# Side-chain replacements in a minibinder for ribosomal protein bS20

A phenylalanine next to a proline on one of the target's helices marked the site examined here. The target was small ribosomal subunit protein bS20 from Hydrogenobaculum sp.

Target sequence: MPNKRQAAKRARRDERRREINALHVSRMKTAIRNFKKLIQAKDLETAKAKLPFVVSMIQHAAAKGSIHKNEAARRVSRVTQLLNKALASNEQK

Starting minibinder: MGSEPLTEAGRETLIYYHRQLAILYRYSRDEDDKDMFSFMMSMIEDSIAEGRALAEGMFRGIVEAVDFFGKRLARRLQ

Predicted starting complex, target first:
């Protein structure tokens, strides 16, 4: 029965895809959490250096379809603003 | 992954950054930093294997990380 074999094959692929998507989301969330911890610890130079990576992790998850584009845009905006506010409060020339 | 093909010059550049990330991974004491370097290395490996350039944001993130953490490591080892 070709439709049954195709359906079973598709079901296994969908489960594997769901697991991969969860990994992308988990790694993204870990990167964001670590970034926030750096800002809380006032290690703003390290946070500034990691911001491009954190942004790219969020955008990567969206590109893989693991999160919606609206969620990605929201997360990018929030992490960027968090750092900018922290830098403004602590800025020296 | 980006949509552009990986050029030969781009491949050589990625190999350079992969080497720098491996050094940073080896000498980093922070597990969160090690995770980031390891992930960046895997992205370079995928780019080379697929023959497709990294997305520009991801490549820039790697360049910035190698510059910052490389300078920090050099100061620590002096």
């Amino acid at each position: 029965m070709p439709n049954k074999r195709q359906a079973a094959k598709r079901a296994r692929r969908d489960e594997r895809r769901r697991e991969i998507n969860a990994l992308h989301v988990s790694r993204m969330k870990t990167a964001i959490r670590n970034f926030k911890k750096l800002i809380q610890a006032k290690d703003l130079e390290t946070a500034k250096a990691k911001l491009p990576f954190v942004v790219s992790m969020i955008q990567h998850a969206a590109a893989k379809g693991s999160i919606h584009k609206n969620e990605a845009a929201r997360r990018v905006s929030r992490v960027t603003q968090l750092l900018n506010k922290a830098l403004a409060s602590n800025e020296q020339k | 992954m980006g949509s552009e093909p990986l050029t030969e010059a781009g491949r050589e550049t990625l190999i350079y950054y992969h080497r720098q990330l491996a050094i940073l991974y080896r000498y980093s004491r922070d597990e969160d930093d090690k995770d980031m370097f390891s992930f960046m290395m895997s992205m370079i490996e995928d780019s080379i294997a697929e023959g497709r350039a990294l997305a520009e944001g991801m490549f820039r993130g790697i360049v910035e990380a190698v510059d910052f953490f490389g300078k920090r490591l050099a100061r620590r080892l002096q």

Every structure and change in binding described here was predicted, and none was measured.

At the start, the binder's second helix laid Met36 and Phe39 against that phenylalanine, target Phe53, and paired Asp33 with target Lys50. Its third helix ran past target Glu45, Thr46, Ala49 and Ser56. Each design was made from the current lead, the best binder up to that point.

## Design 1: D32S/E64T

With D32S/E64T, the binder's predicted affinity for the target rose. On helix 2, Ser32 kept the aspartate's contact with target Asn34 and added hydrogen bonds to Asn34 and Lys50. On helix 3, Glu64 had only grazed target Pro52, whereas the shorter, uncharged Thr64 settled against nonpolar Ala49 and Pro52. Either replacement could have supplied the gain, and both were carried forward.

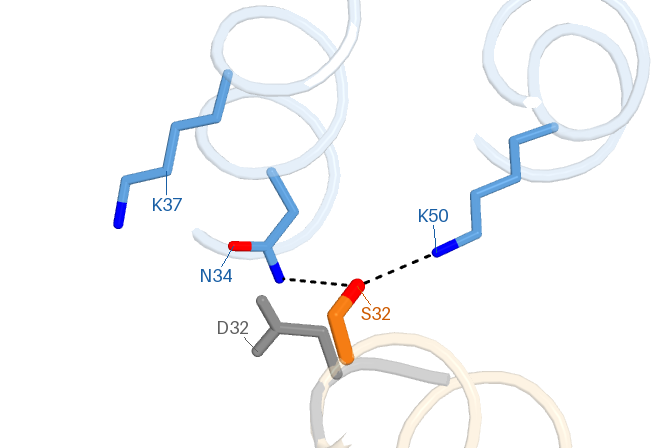
D32S beside target Asn34, Lys37 and Lys50, with the old side chain gray, the new one orange and target residues blue. Dashes in these pictures mark polar contacts in a single prediction; the text counts only contacts that most of the models share.

## Design 2: S32D/F69Y

The S32D/F69Y change seemed to hurt predicted binding slightly. Restoring Asp32 traded the serine's hydrogen bonds for a salt bridge with target Lys37. On helix 3, Tyr69 kept the phenylalanine's contact with target Lys50 but lost Thr46. Neither replacement was kept.

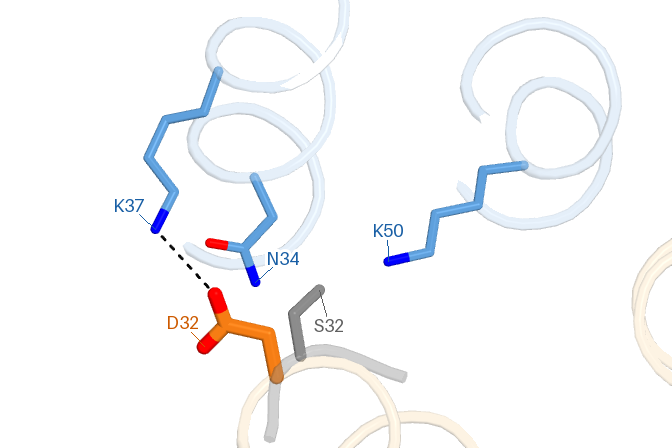
S32D with target Asn34, Lys37 and Lys50.

## Design 3: D33Y/F68V

Against the current lead, D33Y/F68V was predicted to bind far more weakly and was dropped. It removed the charge that paired Asp33 with target Lys50 and the Phe68 ring that covered target Glu45, Thr46 and Ala49. The binder could not be placed reliably, so its new contacts were unknown.

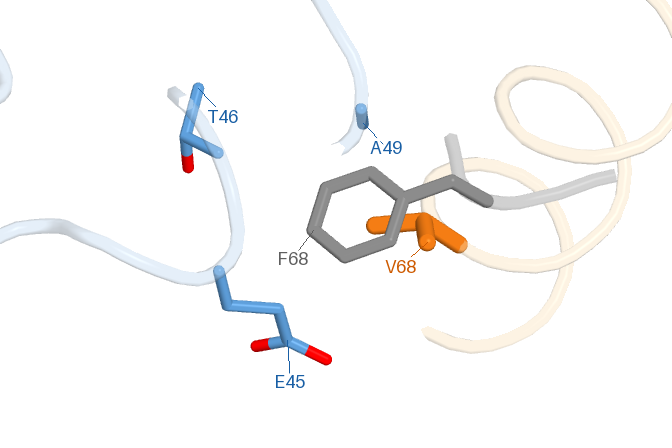
F68V with target Glu45, Thr46 and Ala49.

## Design 4: D33Q/M36Y/F68N

Applied to the current lead, D33Q/M36Y/F68N strongly disfavored modelled binding. Neutral amides replaced the salt-bridging Asp33 and the Phe68 ring, while a bulky tyrosine replaced the flexible Met36 that had lain against target Lys50 and Phe53. No dependable pose emerged to help apportion the loss, and the lead stood.

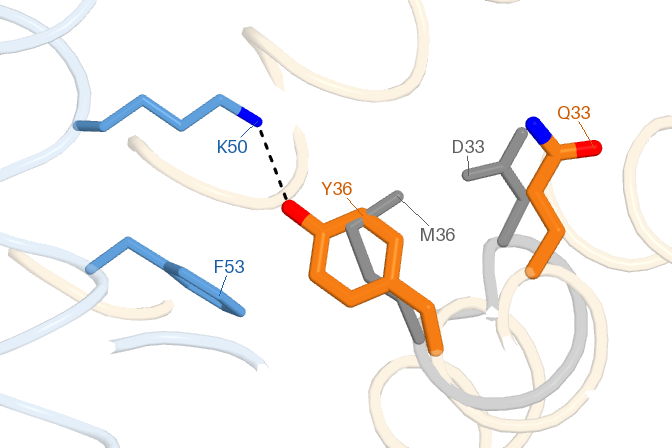
M36Y and D33Q near target Lys50 and Phe53, with the old binder laid onto the new pose.

## Design 5: F68K

F68K weakened predicted affinity for the target and was set aside. Where the ring had spanned target Glu45, Thr46 and Ala49, Lys68 met only Ala49 and formed no salt bridge with Glu45. Binder Phe69 also lost target Thr46. This single replacement suggested that the patch suited a broad nonpolar face better than a flexible, charged chain.

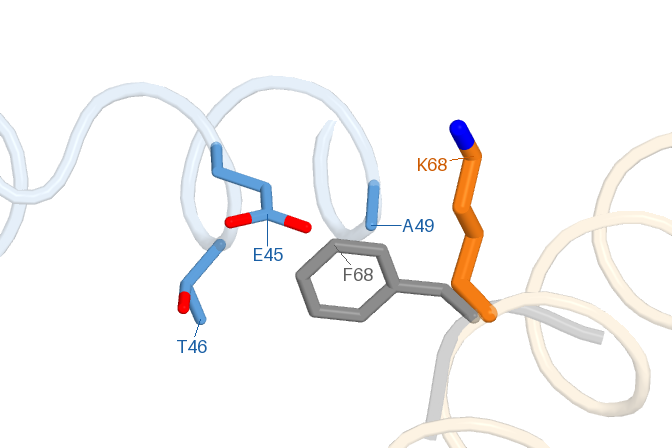
F68K with target Glu45, Thr46 and Ala49.

## Design 6: M58Q

With M58Q, computed affinity rose slightly. Met58 on helix 3 had rested on target Ser56, which Gln58 only brushed. Binder Phe39 picked up that serine, while binder Met43 lost target His60. A polar side chain may have suited this position, but the contacts did not clearly explain the gain. M58Q joined the lead.

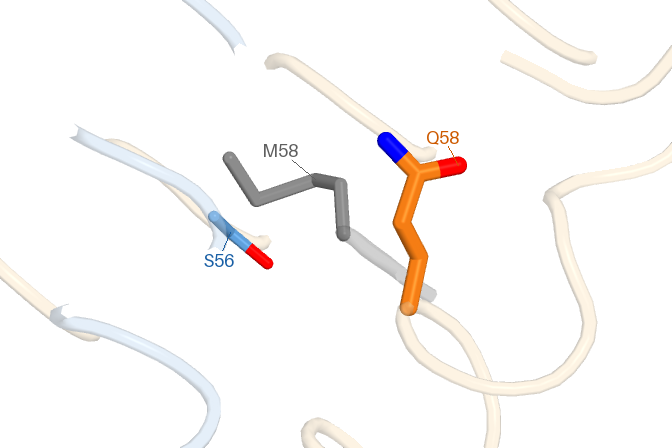
M58Q beside target Ser56.

## Design 7: S32H/T64W

The S32H/T64W change seemed to hurt modelled binding. His32 stayed against target Asn34 but lacked the serine's hydrogen bond to Lys50. Trp64 touched target Lys48 as well as Ala49, the threonine's partner. The lost bond or the added bulk may have outweighed the wider contact, and the lead was unchanged.

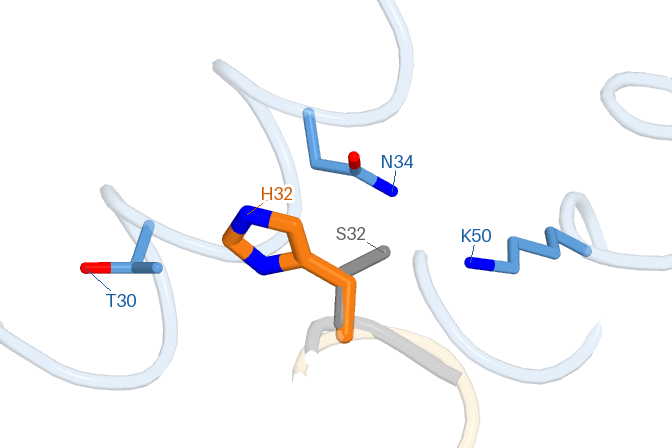
S32H with target Thr30, Asn34 and Lys50.

## Design 8: M1Q/S42D/T64I

Compared with the current lead, M1Q/S42D/T64I was about equivalent in predicted binding. Binder position 1, in a loop, made no lasting contact either way, and Asp42 on helix 2 merely came within reach of target Arg27. Ile64 sat on target Ala49 as threonine had, suggesting that the hydroxyl was dispensable. None was adopted.

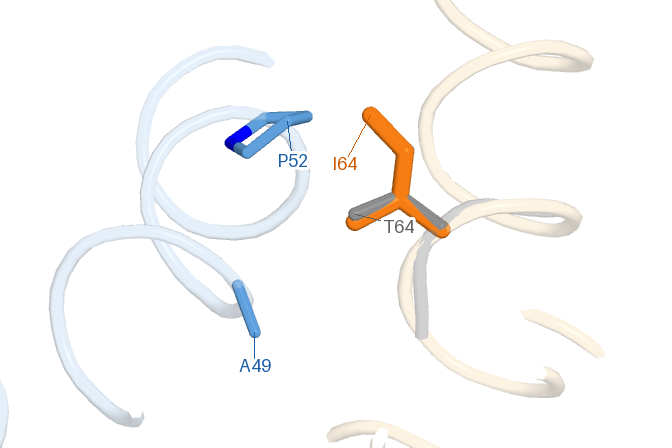
T64I with target Ala49 and Pro52.

## Design 9: S32Y/F39S/F68V

Applied to the current lead, S32Y/F39S/F68V disfavored predicted binding, and the pose shifted. Phe39 had covered target Phe53, Ser56, Met57 and His60, but Ser39 reached only Phe53, and Val68 kept only target Ala49. Tyr32 lay on target Thr30 and Asn34 and hydrogen-bonded to Lys37 instead of Lys50. Such new contacts apparently could not offset the two missing rings, and the design was dropped.

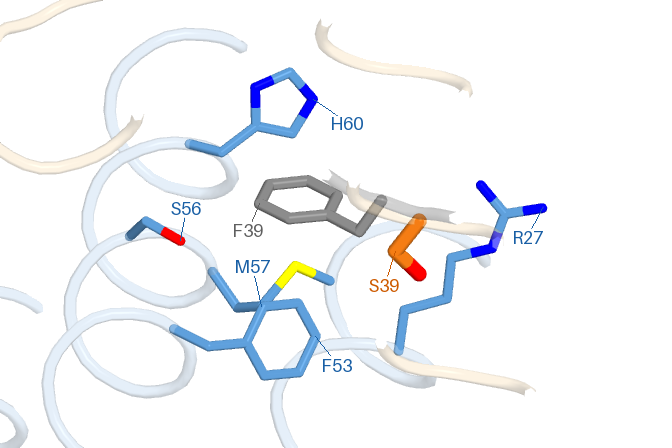
F39S with target Arg27, Phe53, Ser56, Met57 and His60.

## Design 10: E4K/R72K

E4K/R72K left computed affinity about as it was and was not retained. Binder position 4, in a loop, had no stable partner with either charge. On helix 3, Lys72 lost the arginine's hydrogen bond to target Thr46, which therefore appeared to contribute little.

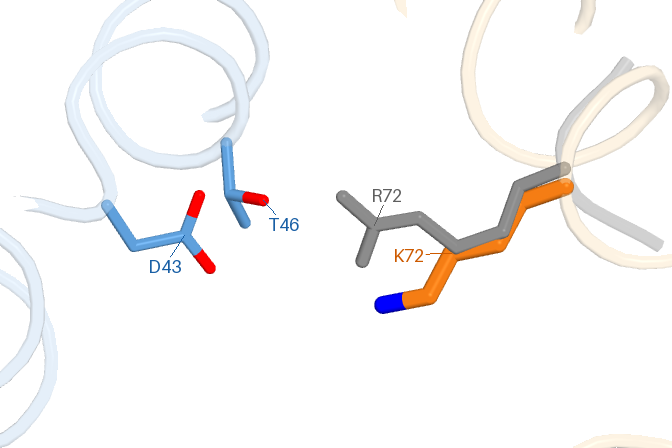
R72K with target Asp43 and Thr46.

## Design 11: F68T/R72T

With F68T/R72T, predicted affinity fell steeply, so the lead stood. Thr68 held target Ala49 but gave up Glu45 and Thr46, and Thr72 lost the hydrogen bond to target Thr46. Since that bond had seemed expendable in design 10, the missing ring was the likelier cause.

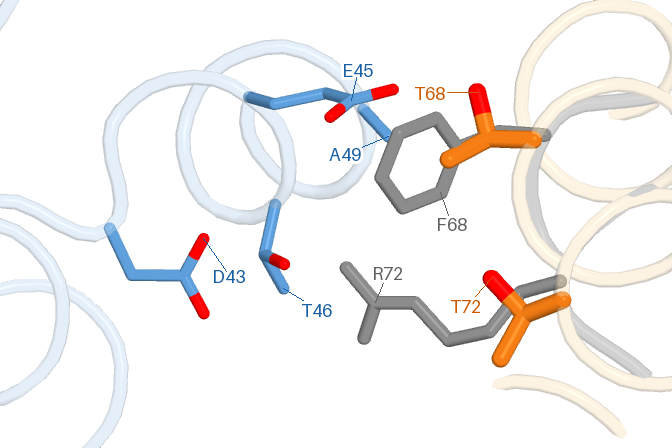
F68T and R72T with target Asp43, Glu45, Thr46 and Ala49.

## Design 12: R19E

The R19E change seemed to do nothing to modelled binding and was not kept. Neither side chain at this helix 1 position engaged the target steadily. Elsewhere, binder Asp35 and Ser38 gained hydrogen bonds to target Arg27, and binder Arg72 lost its own, with no evident net effect.

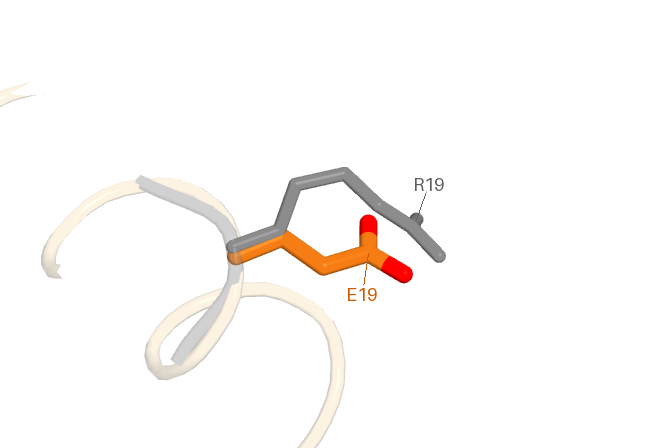
R19E, with no target residue near enough to draw.

## Design 13: M36V/F39Q/F68K

Set against the current lead, M36V/F39Q/F68K was far weaker in predicted binding and was discarded. It shortened one nonpolar partner of target Phe53, made another polar, and repeated the unfavorable replacement of design 5. Both contact helices probably lost packing, although the pose was too uncertain to show it.

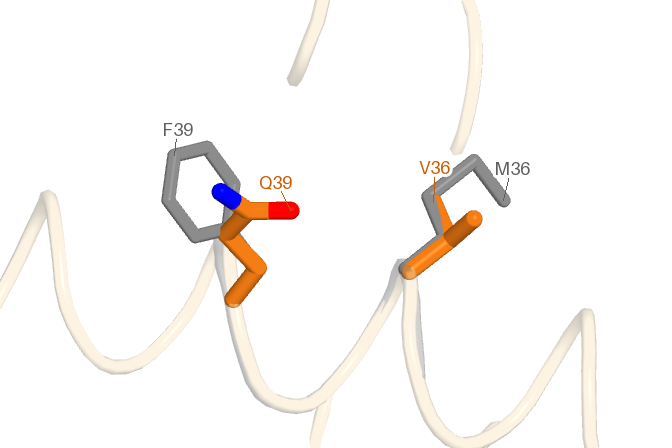
F39Q and M36V, with the old binder laid onto the new pose and no target residue near enough to draw.

## Design 14: F39M

Applied to the current lead, F39M was roughly neutral for predicted binding. Met39 kept target Phe53 and reached Arg27, while giving up the ring's contacts with Ser56, Met57 and His60. Binder Met43 also came onto target Phe53. A flexible nonpolar chain thus seemed an adequate substitute, but the lead kept Phe39.

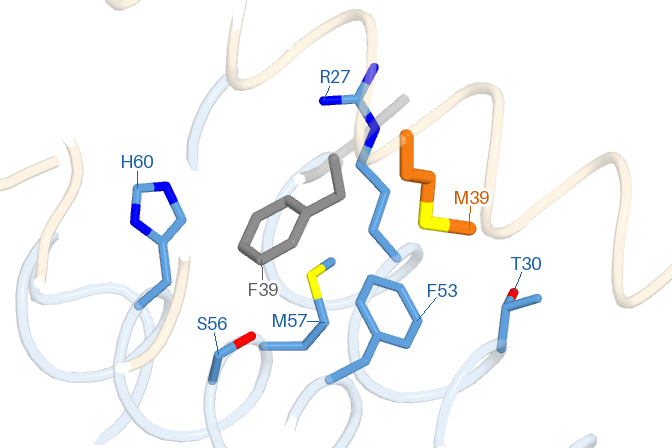
F39M with target Arg27, Thr30, Phe53, Ser56, Met57 and His60.

## Design 15: F39M/M43F/G61A

F39M/M43F/G61A improved predicted affinity for the target and became the current lead. Met39 lay against target Arg27, Phe53 and Met57. One turn along helix 2, Phe43 covered target Met57 and His60, where Met43 had made no lasting contact. On helix 3, Gly61 had scarcely reached target Pro52, whereas the Ala61 methyl met both Pro52 and Phe53.

Because F39M alone had been neutral, the gain probably involved the added nonpolar surface at position 43, 61 or both, perhaps with Met39 making room.

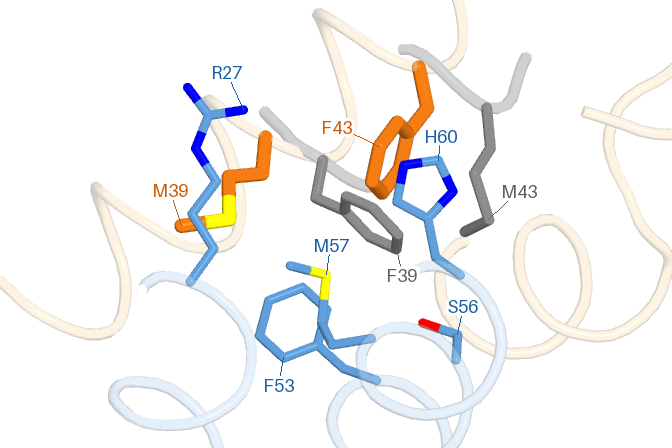
F39M and M43F with target Arg27, Phe53, Ser56, Met57 and His60.

## Design 16: R72G

With R72G, computed affinity stayed about where it was. Removing the side chain erased its hydrogen bond to target Thr46, again suggesting that this bond mattered little. The lead retained Arg72.

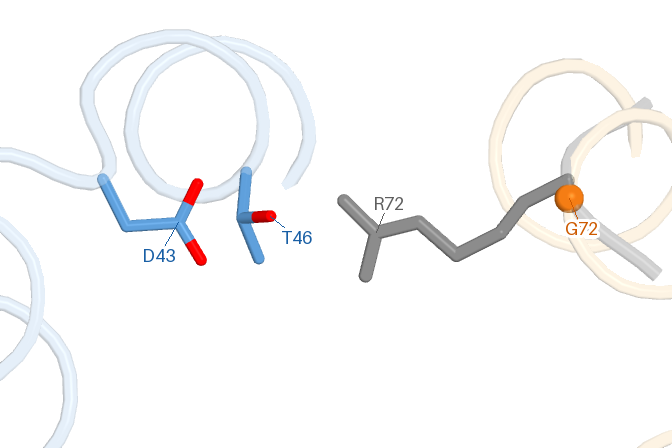
R72G with target Asp43 and Thr46.

## Design 17: M39E/G57F/A61I

The M39E/G57F/A61I change seemed to hurt predicted binding badly and was rejected. Glu39 kept the methionine's partners and added a salt bridge to target Arg27, and Ile61 still met target Pro52 and Phe53. On helix 3, Phe57 only skimmed target Ser56, much as glycine had. However, binder Phe43 lost target Met57, and binder Thr64 lost target Ala49 and Pro52. The larger side chains may have propped the surfaces apart, or the carboxylate may have been costly among nonpolar neighbors.

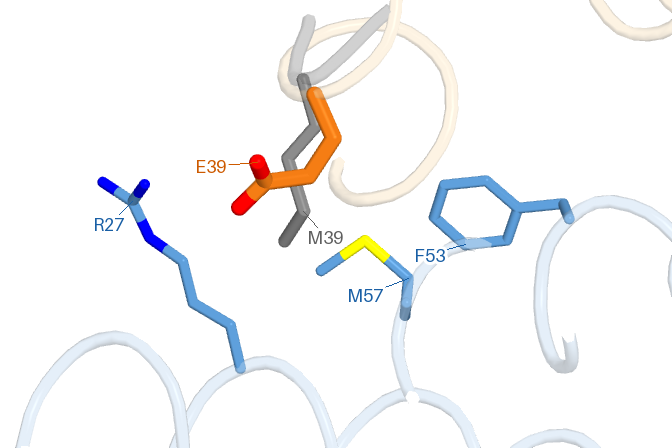
M39E with target Arg27, Phe53 and Met57.

## Design 18: D33W/M39W/F68T

Relative to the current lead, D33W/M39W/F68T was predicted to be a far weaker binder and was not kept. It removed the charge facing target Lys50, put a large ring where Met39 had met target Phe53, and again shrank binder Phe68. Without a trustworthy pose, the cause remained unresolved.

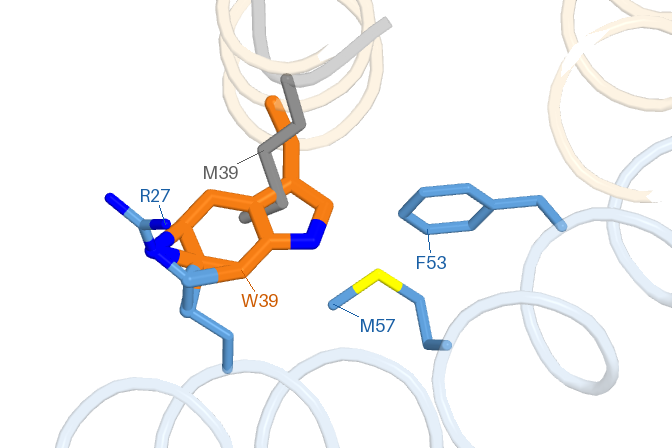
M39W with target Arg27, Phe53 and Met57.

## The final lead

Design 15 was the best overall, with far better predicted binding than the start. It carried D32S/F39M/M43F/M58Q/G61A/E64T, and its interface was modelled with confidence.

Final sequence: MGSEPLTEAGRETLIYYHRQLAILYRYSRDESDKDMFSMMMSFIEDSIAEGRALAEGQFRAIVTAVDFFGKRLARRLQ

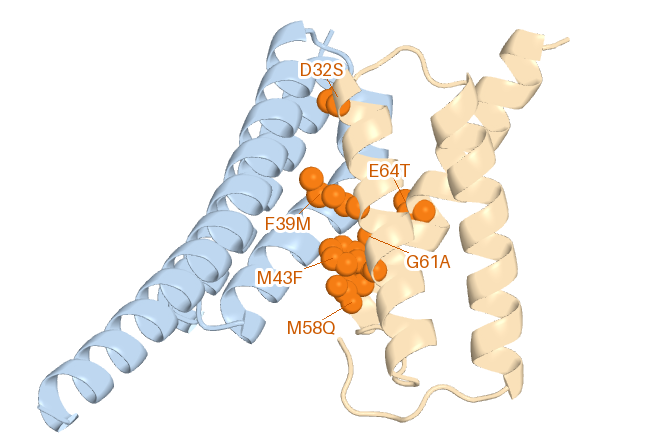
The final complex, with the target pale blue, the binder pale orange and side chains that differ from the start as orange spheres.

## What this target wanted from a binder

The predictions favored nonpolar cover around target Phe53, supplied by binder Met36, Met39, Met40 and Ala61, with Phe43 extending it over target Met57 and His60. Position 39 accepted phenylalanine or methionine. They also favored Phe68 across target Glu45, Thr46 and Ala49: every design that replaced this ring fared worse, although only F68K tested it alone.

Around these patches, the preferred binder offered target Lys50 a small hydrogen-bonding Ser32 and an acidic Asp33, neither of which was varied in isolation. Threonine or isoleucine suited position 64, glutamine had a slight edge at 58, and Arg72 appeared dispensable.

The predictions argued against small or polar side chains at 68, and against combinations that made 39 polar or added bulk at 57 and 61. New salt bridges did not rescue designs that gave up close packing.